# Mutating an antibody Fv against a DUF2314 protein

The target was a DUF2314 domain-containing protein from Reichenbachiellaceae, possibly a single domain of it.

Target sequence: MPKFLRLYNMYSSDSTWTFYVKYGFENSETTEHMWVNLLQTEPSFLGILDNIPQVVTHVSYLDTIEFSSNAVEDFIVYHGDTLIMGDYLTVAHELLNN

Starting antibody Fv, numbered sequentially along each chain: VH: QVQLVQSGAEVKKPGSSVKVSCKASGGTFYRQATIWVRQAPGQGLEWMGRIALIFGDFNYAQKFQGRVTITADKSTTTAYMELSSLRSEDTAVYYCARSEGTSYSVLADDWGQGTLVTVSS VL: DIQMTQSPSTLSASVGDRVTITCRASQSINENVAWYQQKPGKAPKLLIYKTSTLQSGVPSRFSGSGSGTEFTLTISSLQPDDFATYYCQQLSNNPATFGQGTKLEIK

In silico complex, binder last:
Amino acid sequence: MPKFLRLYNMYSSDSTWTFYVKYGFENSETTEHMWVNLLQTEPSFLGILDNIPQVVTHVSYLDTIEFSSNAVEDFIVYHGDTLIMGDYLTVAHELLNN
Amino acid sequence: QVQLVQSGAEVKKPGSSVKVSCKASGGTFYRQATIWVRQAPGQGLEWMGRIALIFGDFNYAQKFQGRVTITADKSTTTAYMELSSLRSEDTAVYYCARSEGTSYSVLADDWGQGTLVTVSS
Amino acid sequence: DIQMTQSPSTLSASVGDRVTITCRASQSINENVAWYQQKPGKAPKLLIYKTSTLQSGVPSRFSGSGSGTEFTLTISSLQPDDFATYYCQQLSNNPATFGQGTKLEIK
């Protein structure tokens, strides 16, 4: 979290940087974990859902989502097409196949 | 400008499997989703599923859950769709498609030429 | 699954006509709706996305509108190249279902 927020504060106004956070969307039975393109960290996290929901029905692809930083599960950061920060499996696959 | 070239037509027996390839050139293979759509003869378009390497994730239509596997190989910029336990009603043209923009990772605006899969005894 | 129902299933029209094709969702959805044109033996071609945004290179006689459960594709003055089958698609929730298609035929 602190490293992600530092990068966001430094580069979020630069459109060549892209910031994703993984958020758990809950219904009464399950949680569906999906990626949100982050637009804002203050006063709360605001972003655009960049997955098509498969299980939950209360959110839809490209909806604007407001949520707490406490609910963030994981991060991806790109500069252009270069992965800067992300899940170890995603990072390893990216590096091995570049 | 993305170009998508699919593997050639196949004739399959019921109960077997088929694996269709979709090679992309141009664009940003890793950041764009590859979507699979099929069309039975004389019928409409049917969304099957997609893969998005950027998120390490894939989604399948419930109808194909358990029978379809969608994969991708960034090193060869090739996506694959494998459909198992084939039946005669799986006879269709299978298309791959990709989005061009990073903001619309699921929109199908570039399409492959299609692959005819015929399932017959 | 969200069902997308197109009407009419077949439409006969003449060059120069204004035509409208309707797509109805089985539940309210956001404006993430796309329209495709398909000619025999060819892959579909994207015309419109996000309900009303025209894809690059698509003639301006094509337009889209709608919200909630009802979405429309309009061709303001039909040209000979426009005789084809048209599909809507919702991209709000998985599976990203297509409508069943509307065949636009020369009268």

All structures and effects on binding described here came from computational prediction, not laboratory measurement.

## Heavy-chain CDR-H1 and CDR-H2

The first step, heavy-chain p.Tyr30Leu, was in summary a neutral change for predicted binding. Tyrosine had rested against target Tyr78, and leucine kept that contact while also reaching target Leu89. An aromatic ring therefore seemed unnecessary here. The starting design remained the running best.

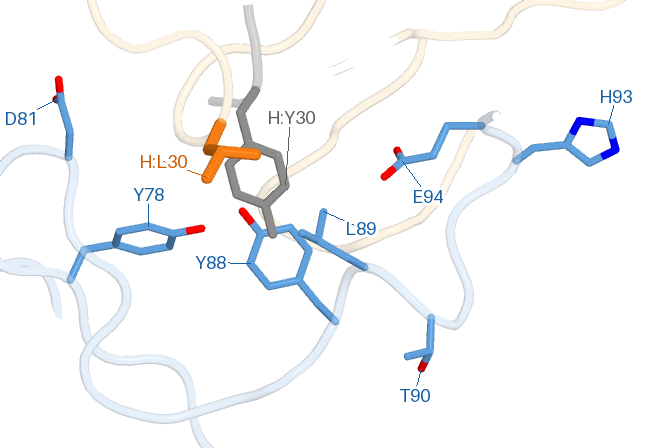
Heavy-chain p.Tyr30Leu near target Tyr78 and Leu89, with the old side chain gray, the new one orange and target residues blue. In every panel, a dashed line is a polar contact in that particular model; the text goes by what most predictions agree on, which may be fewer bonds.

Heavy-chain p.Leu53Ser, compared with the running best, produced equivalent modelled binding. Leucine had only grazed target Thr90 and His93, and serine made no lasting contact, so there was probably little to lose. The mutation was not kept.

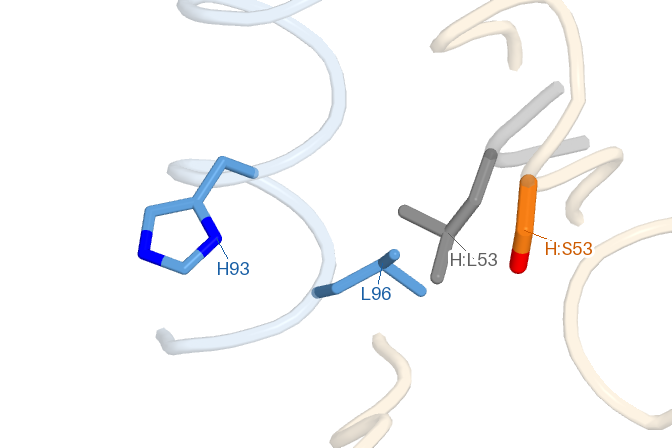
Heavy-chain p.Leu53Ser with target His93 and Leu96.

The heavy-chain p.Arg31Ser/p.Leu53Phe variant was predicted to lose affinity and was set aside. Arg31 had hydrogen-bonded to the backbone of target Gly80, whereas serine used its own backbone to bond to target Asp81. Phe53 merely brushed target Tyr78 and Leu95, and heavy-chain Tyr30 lost its packing against Tyr78. That disturbance may have mattered, but neither mutation could be blamed alone.

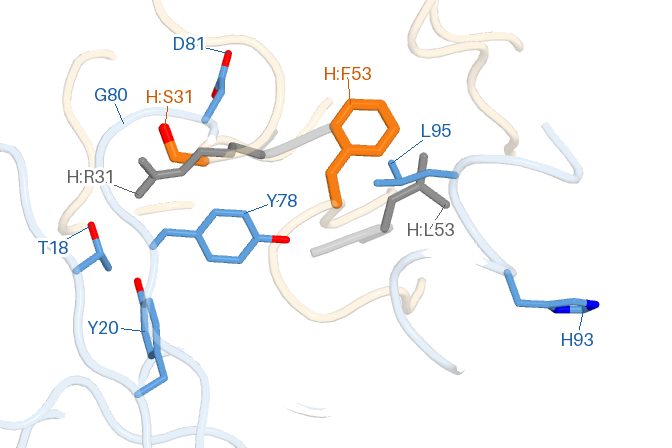
Heavy-chain p.Arg31Ser/p.Leu53Phe near target Tyr78, Gly80, Asp81 and Leu95.

## CDR-L3 and CDR-H3

When light-chain p.Ser92Val/p.Asn93Val was made, predicted binding went down. Ser92 had formed a backbone-to-backbone hydrogen bond with target Tyr61, and Asn93 had bonded to target Ser60 and the Val59 backbone. The valines only skimmed the target around Ile52 and Pro53, while light-chain Asn30 lost its bonds to target Tyr61 and Asp63. Polar contacts had apparently been surrendered without useful packing in return, and the pair was dropped.

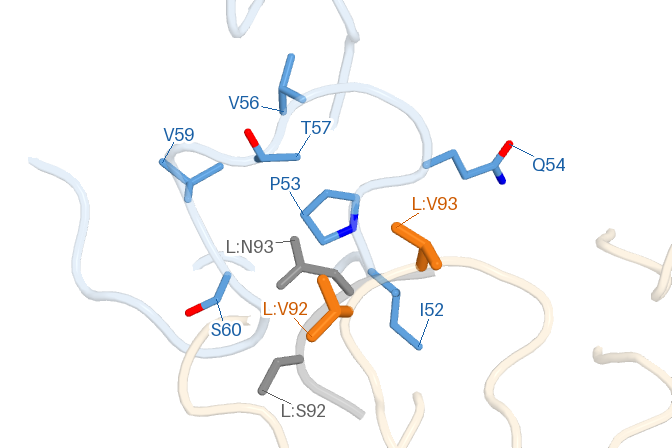
Light-chain p.Ser92Val/p.Asn93Val beside target Ile52, Pro53, Val59 and Ser60.

For heavy-chain p.Thr102Ile with light-chain p.Asn94Phe, the short version was likely better binding in the model. Thr102 had lightly touched target Tyr20 and Asp50, and isoleucine lightly touched target Asn37 instead. Asn94 had lain along target Ile52, Pro53 and Gln54, bonding to their stretch of backbone; phenylalanine kept only the packing on Ile52, a suitably nonpolar partner.

The pose shifted. Heavy-chain Ile54 and Phe55 reached target Ile76, and heavy-chain Tyr104 gained a backbone bond to target Asp50, although light-chain Asn30 and Ser92 lost hydrogen bonds. The benefit may have come from this reseating as a whole. Both mutations entered the running best.

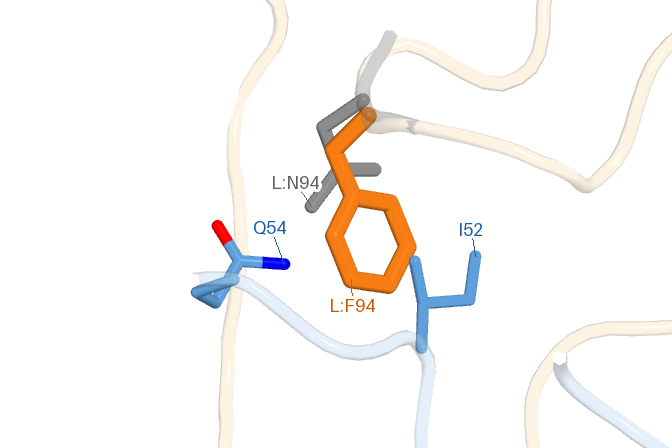
Light-chain p.Asn94Phe with target Ile52 and Gln54, the old binder laid onto the new pose.

The light-chain p.Leu91Gln/p.Ala96Leu variant was predicted to bind about as tightly as the running best. Leu91 had packed against target Tyr61, which glutamine scarcely reached, and light-chain Asn32 and heavy-chain Leu107 also lost contact with that tyrosine. Leu96 met target Ile52, where alanine had made no steady contact, and light-chain Tyr49 gained target Leu62. Gains and losses may have cancelled; neither mutation was kept.

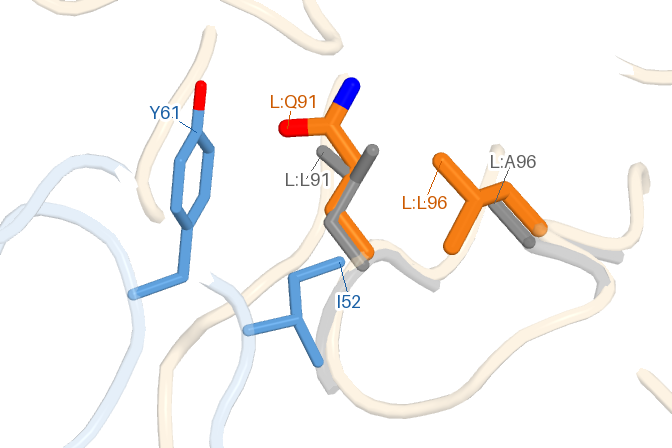
Light-chain p.Leu91Gln/p.Ala96Leu with target Ile52 and Tyr61.

## The heavy-chain loops and light-chain position 94

Heavy-chain p.Arg31Thr/p.Leu53Thr amounted to a neutral change in the prediction. In the running best, Arg31 only grazed target Ser15 and Thr18, and Leu53 only grazed target Val91. Thr31 settled against target Thr18 and Tyr78, while Thr53 had no stable partner. The pose moved and heavy-chain Lys74 reached target Asp81, but the added contacts brought no evident advantage, and the pair was left behind.

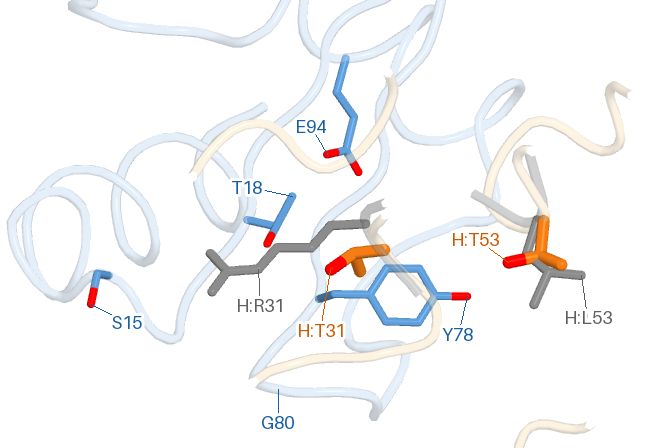
Heavy-chain p.Arg31Thr/p.Leu53Thr near target Ser15, Thr18 and Tyr78.

Heavy-chain p.Ala52Leu with light-chain p.Phe94Leu produced looser predicted binding than the running best, which stayed in place. Heavy-chain position 52 made no steady target contact with either side chain. Leu94 kept target Ile52 and added Gln54 and a backbone bond to Pro53. However, the pose shifted: heavy-chain Phe55 left target Ile76, and the backbones of heavy-chain Phe29 and Ser105 lost their bonds to target Asp81 and Asp50, respectively. These distant losses plausibly outweighed the local gains.

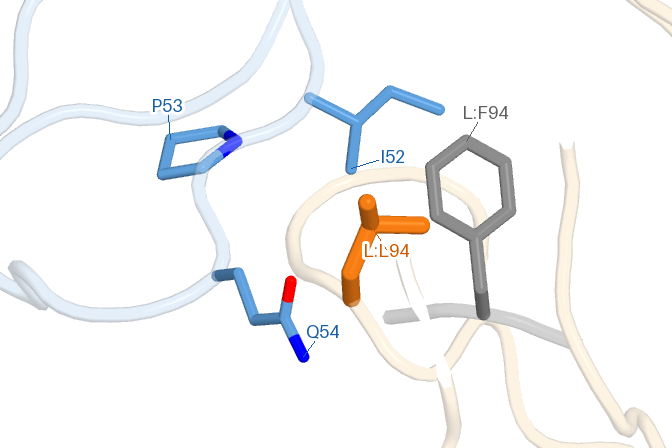
Light-chain p.Phe94Leu with target Ile52, Pro53 and Gln54.

The variant combining heavy-chain p.Phe55Tyr and light-chain p.Phe94Val was also expected to lose affinity, and was discarded. Phe55 had packed against target Tyr20, Trp35, Asp50 and Ile76. Tyrosine kept the aromatic partners and hydrogen-bonded to Asp50 and Asn51, but both it and heavy-chain Ile54 lost Ile76. Val94 added target Gln54 to the Ile52 contact, while light-chain Lys50 lost its salt bridge to target Asp63. A hydroxyl must shed water to enter an interface, so its new bonds need not pay off, though the valine could equally have been responsible.

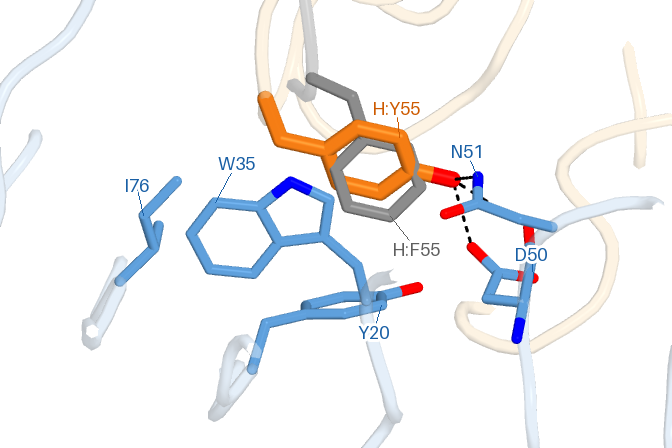
Heavy-chain p.Phe55Tyr among target Tyr20, Trp35, Asp50, Asn51 and Ile76.

## CDR-H1 and light-chain position 96

With heavy-chain p.Tyr30Arg, predicted binding went up. Tyrosine had packed against target Tyr78 and Asp81. Arginine preserved both contacts and added a hydrogen bond from its backbone to Asp81, although heavy-chain Tyr104 lost its bond to target Asp50. Arginine's long stem can pack much as leucine had, and its positive charge may additionally have suited the acidic neighbor, though no salt bridge was seen. It joined the running best.

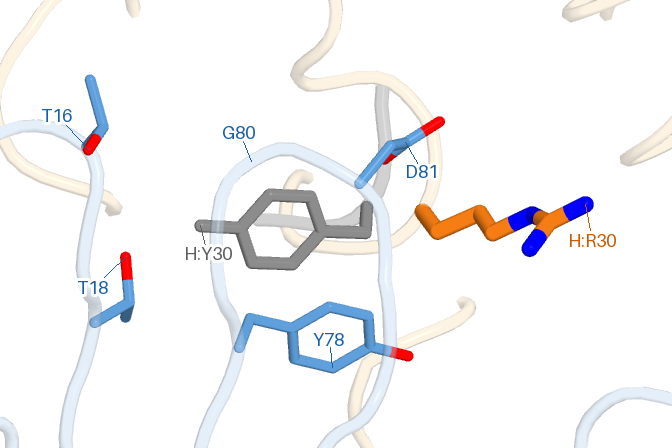
Heavy-chain p.Tyr30Arg beside target Tyr78 and Asp81.

Heavy-chain p.Gln32His with light-chain p.Ala96Leu came out, in short, as likely better binding in the model, and both were carried forward. Neither glutamine nor histidine at 32 held a target contact, while Leu96 reached target Ile52 as alanine had not. In the shifted pose, heavy-chain Thr28 met target Gly80 and Asp81, and heavy-chain Ser103 bonded to target Asp50. Some contacts lapsed, including heavy-chain Tyr104 with target Leu62. Extra nonpolar cover for Ile52 was a plausible benefit, but Leu96 had earlier been part of a neutral pair, and an indirect role for His32 remained possible.

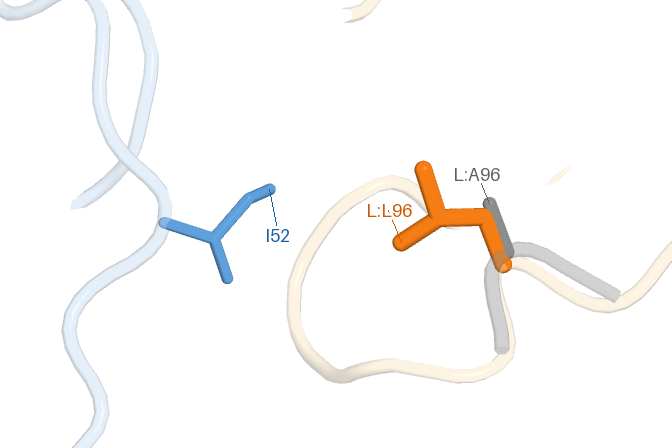
Light-chain p.Ala96Leu with target Ile52.

## CDR-H3 and the surface around target Tyr61

The heavy-chain p.Ile102Gly/p.Ser103Leu variant was predicted to bind less tightly than the running best and was not adopted. Ile102 had packed against target Ile48 and bonded through its backbone to target Asn37; glycine offered only a backbone bond to target Tyr20. Ser103 had hydrogen-bonded to target Asp50 and Tyr61, which a leucine side chain cannot do, and Leu103 lay against Asn37 instead. The pose changed, and heavy-chain Tyr104 lost target Thr18, Tyr20 and Asp50.

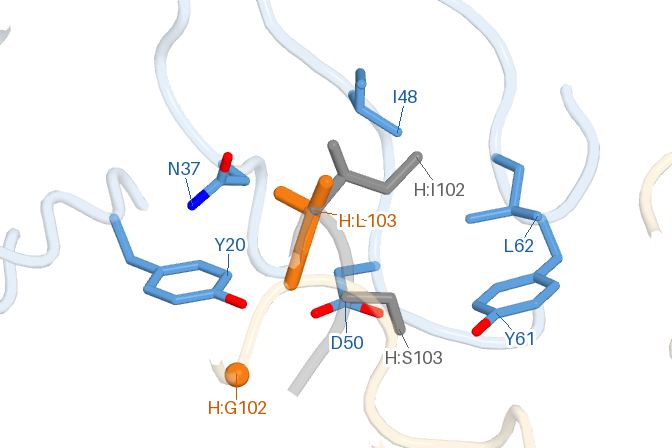
Heavy-chain p.Ile102Gly/p.Ser103Leu among target Tyr20, Asn37, Ile48, Asp50 and Tyr61.

Heavy-chain p.Thr28Ser/p.Ser103Leu was a predicted setback too, and was dropped. Ser28 traded threonine's packing on target Gly80 and Asp81 for a hydrogen bond to Asp81. Leu103 again gave up the serine's bonds, resting on target Asn37 and Ile48. Heavy-chain Ile102 lost its bond to Asn37, and heavy-chain Tyr104 again left target Thr18 and Tyr20. The recurring pattern suggested that a small polar residue at 103 helped seat the loop, although leucine was never tested alone.

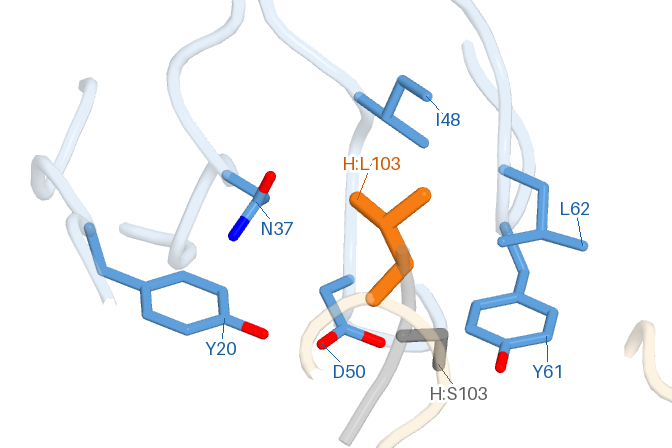
Heavy-chain p.Ser103Leu near target Asn37, Ile48, Asp50 and Tyr61.

When light-chain p.Leu91Gln was made by itself, predicted binding stayed put, and leucine was retained. Glutamine again only brushed target Ile52 and Tyr61, and light-chain Asn32 also stopped packing against Tyr61. These particular contacts seemed dispensable, perhaps because CDR-H3 still held that tyrosine.

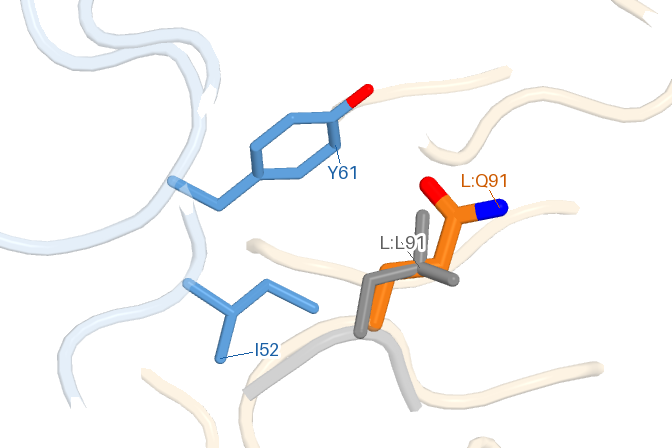
Light-chain p.Leu91Gln with target Ile52 and Tyr61.

For heavy-chain p.Gly101Glu/p.Ile102Gly, the verdict was much worse predicted binding, and the pair was discarded. Gly101 had grazed target Asn37, and Ile102 had engaged target Asn37 and Ile48; neither replacement kept a steady contact. Heavy-chain Ser103 lost its bonds to target Asp50 and Tyr61, and heavy-chain Phe55 lost target Ile76. Moving the flexible glycine may have reshaped the loop, and glutamate may have been unwelcome on an acidic target, but their effects could not be separated.

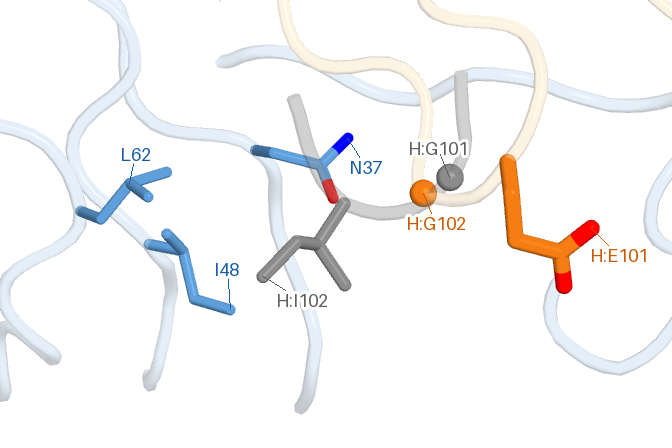
Heavy-chain p.Gly101Glu/p.Ile102Gly near target Asn37 and Ile48.

## The whole interface

The overall best design carried heavy-chain p.Tyr30Arg/p.Gln32His/p.Thr102Ile and light-chain p.Asn94Phe/p.Ala96Leu. It was predicted to bind far better than the starting design, with moderate confidence in the modelled interface.

Final sequence: VH: QVQLVQSGAEVKKPGSSVKVSCKASGGTFRRHATIWVRQAPGQGLEWMGRIALIFGDFNYAQKFQGRVTITADKSTTTAYMELSSLRSEDTAVYYCARSEGISYSVLADDWGQGTLVTVSS VL: DIQMTQSPSTLSASVGDRVTITCRASQSINENVAWYQQKPGKAPKLLIYKTSTLQSGVPSRFSGSGSGTEFTLTISSLQPDDFATYYCQQLSNFPLTFGQGTKLEIK

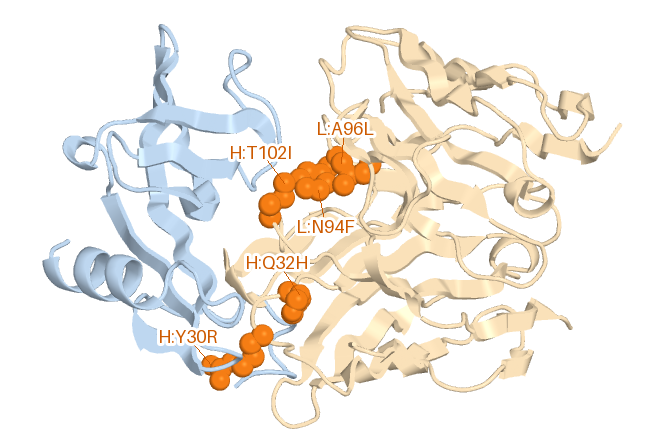
The final complex, with the target pale blue, the binder pale orange and side chains that differ from the start as orange spheres.

The predictions favored nonpolar packing around a polar center. In the heavy chain, that meant Phe55 against target Tyr20, Trp35 and Ile76, Ile102 against target Ile48, and Tyr104 against target Thr18 and Tyr20. Small hydroxyl side chains, heavy-chain Ser103 and Ser105, bonded to target Asp50, with Ser103 also holding Tyr61. Target Ile52 was covered by hydrophobic heavy-chain Val106 and light-chain Phe94 and Leu96, while light-chain Lys50 paired with target Asp63. The best-isolated preference was for a long, positively charged side chain, arginine, at heavy-chain 30 beside target Tyr78 and Asp81.

Heavy-chain 53 tolerated small polar residues and light-chain 91 tolerated glutamine, without predicted gain. The predictions disfavored variants with glycine at heavy-chain 102, especially beside Glu101, leucine at heavy-chain 103, valines at light-chain 92 and 93, or a smaller aliphatic residue replacing light-chain Phe94, though all this evidence came from paired mutations. Overall, they favored keeping the heavy-chain loops seated over simply adding contacts at the mutated position.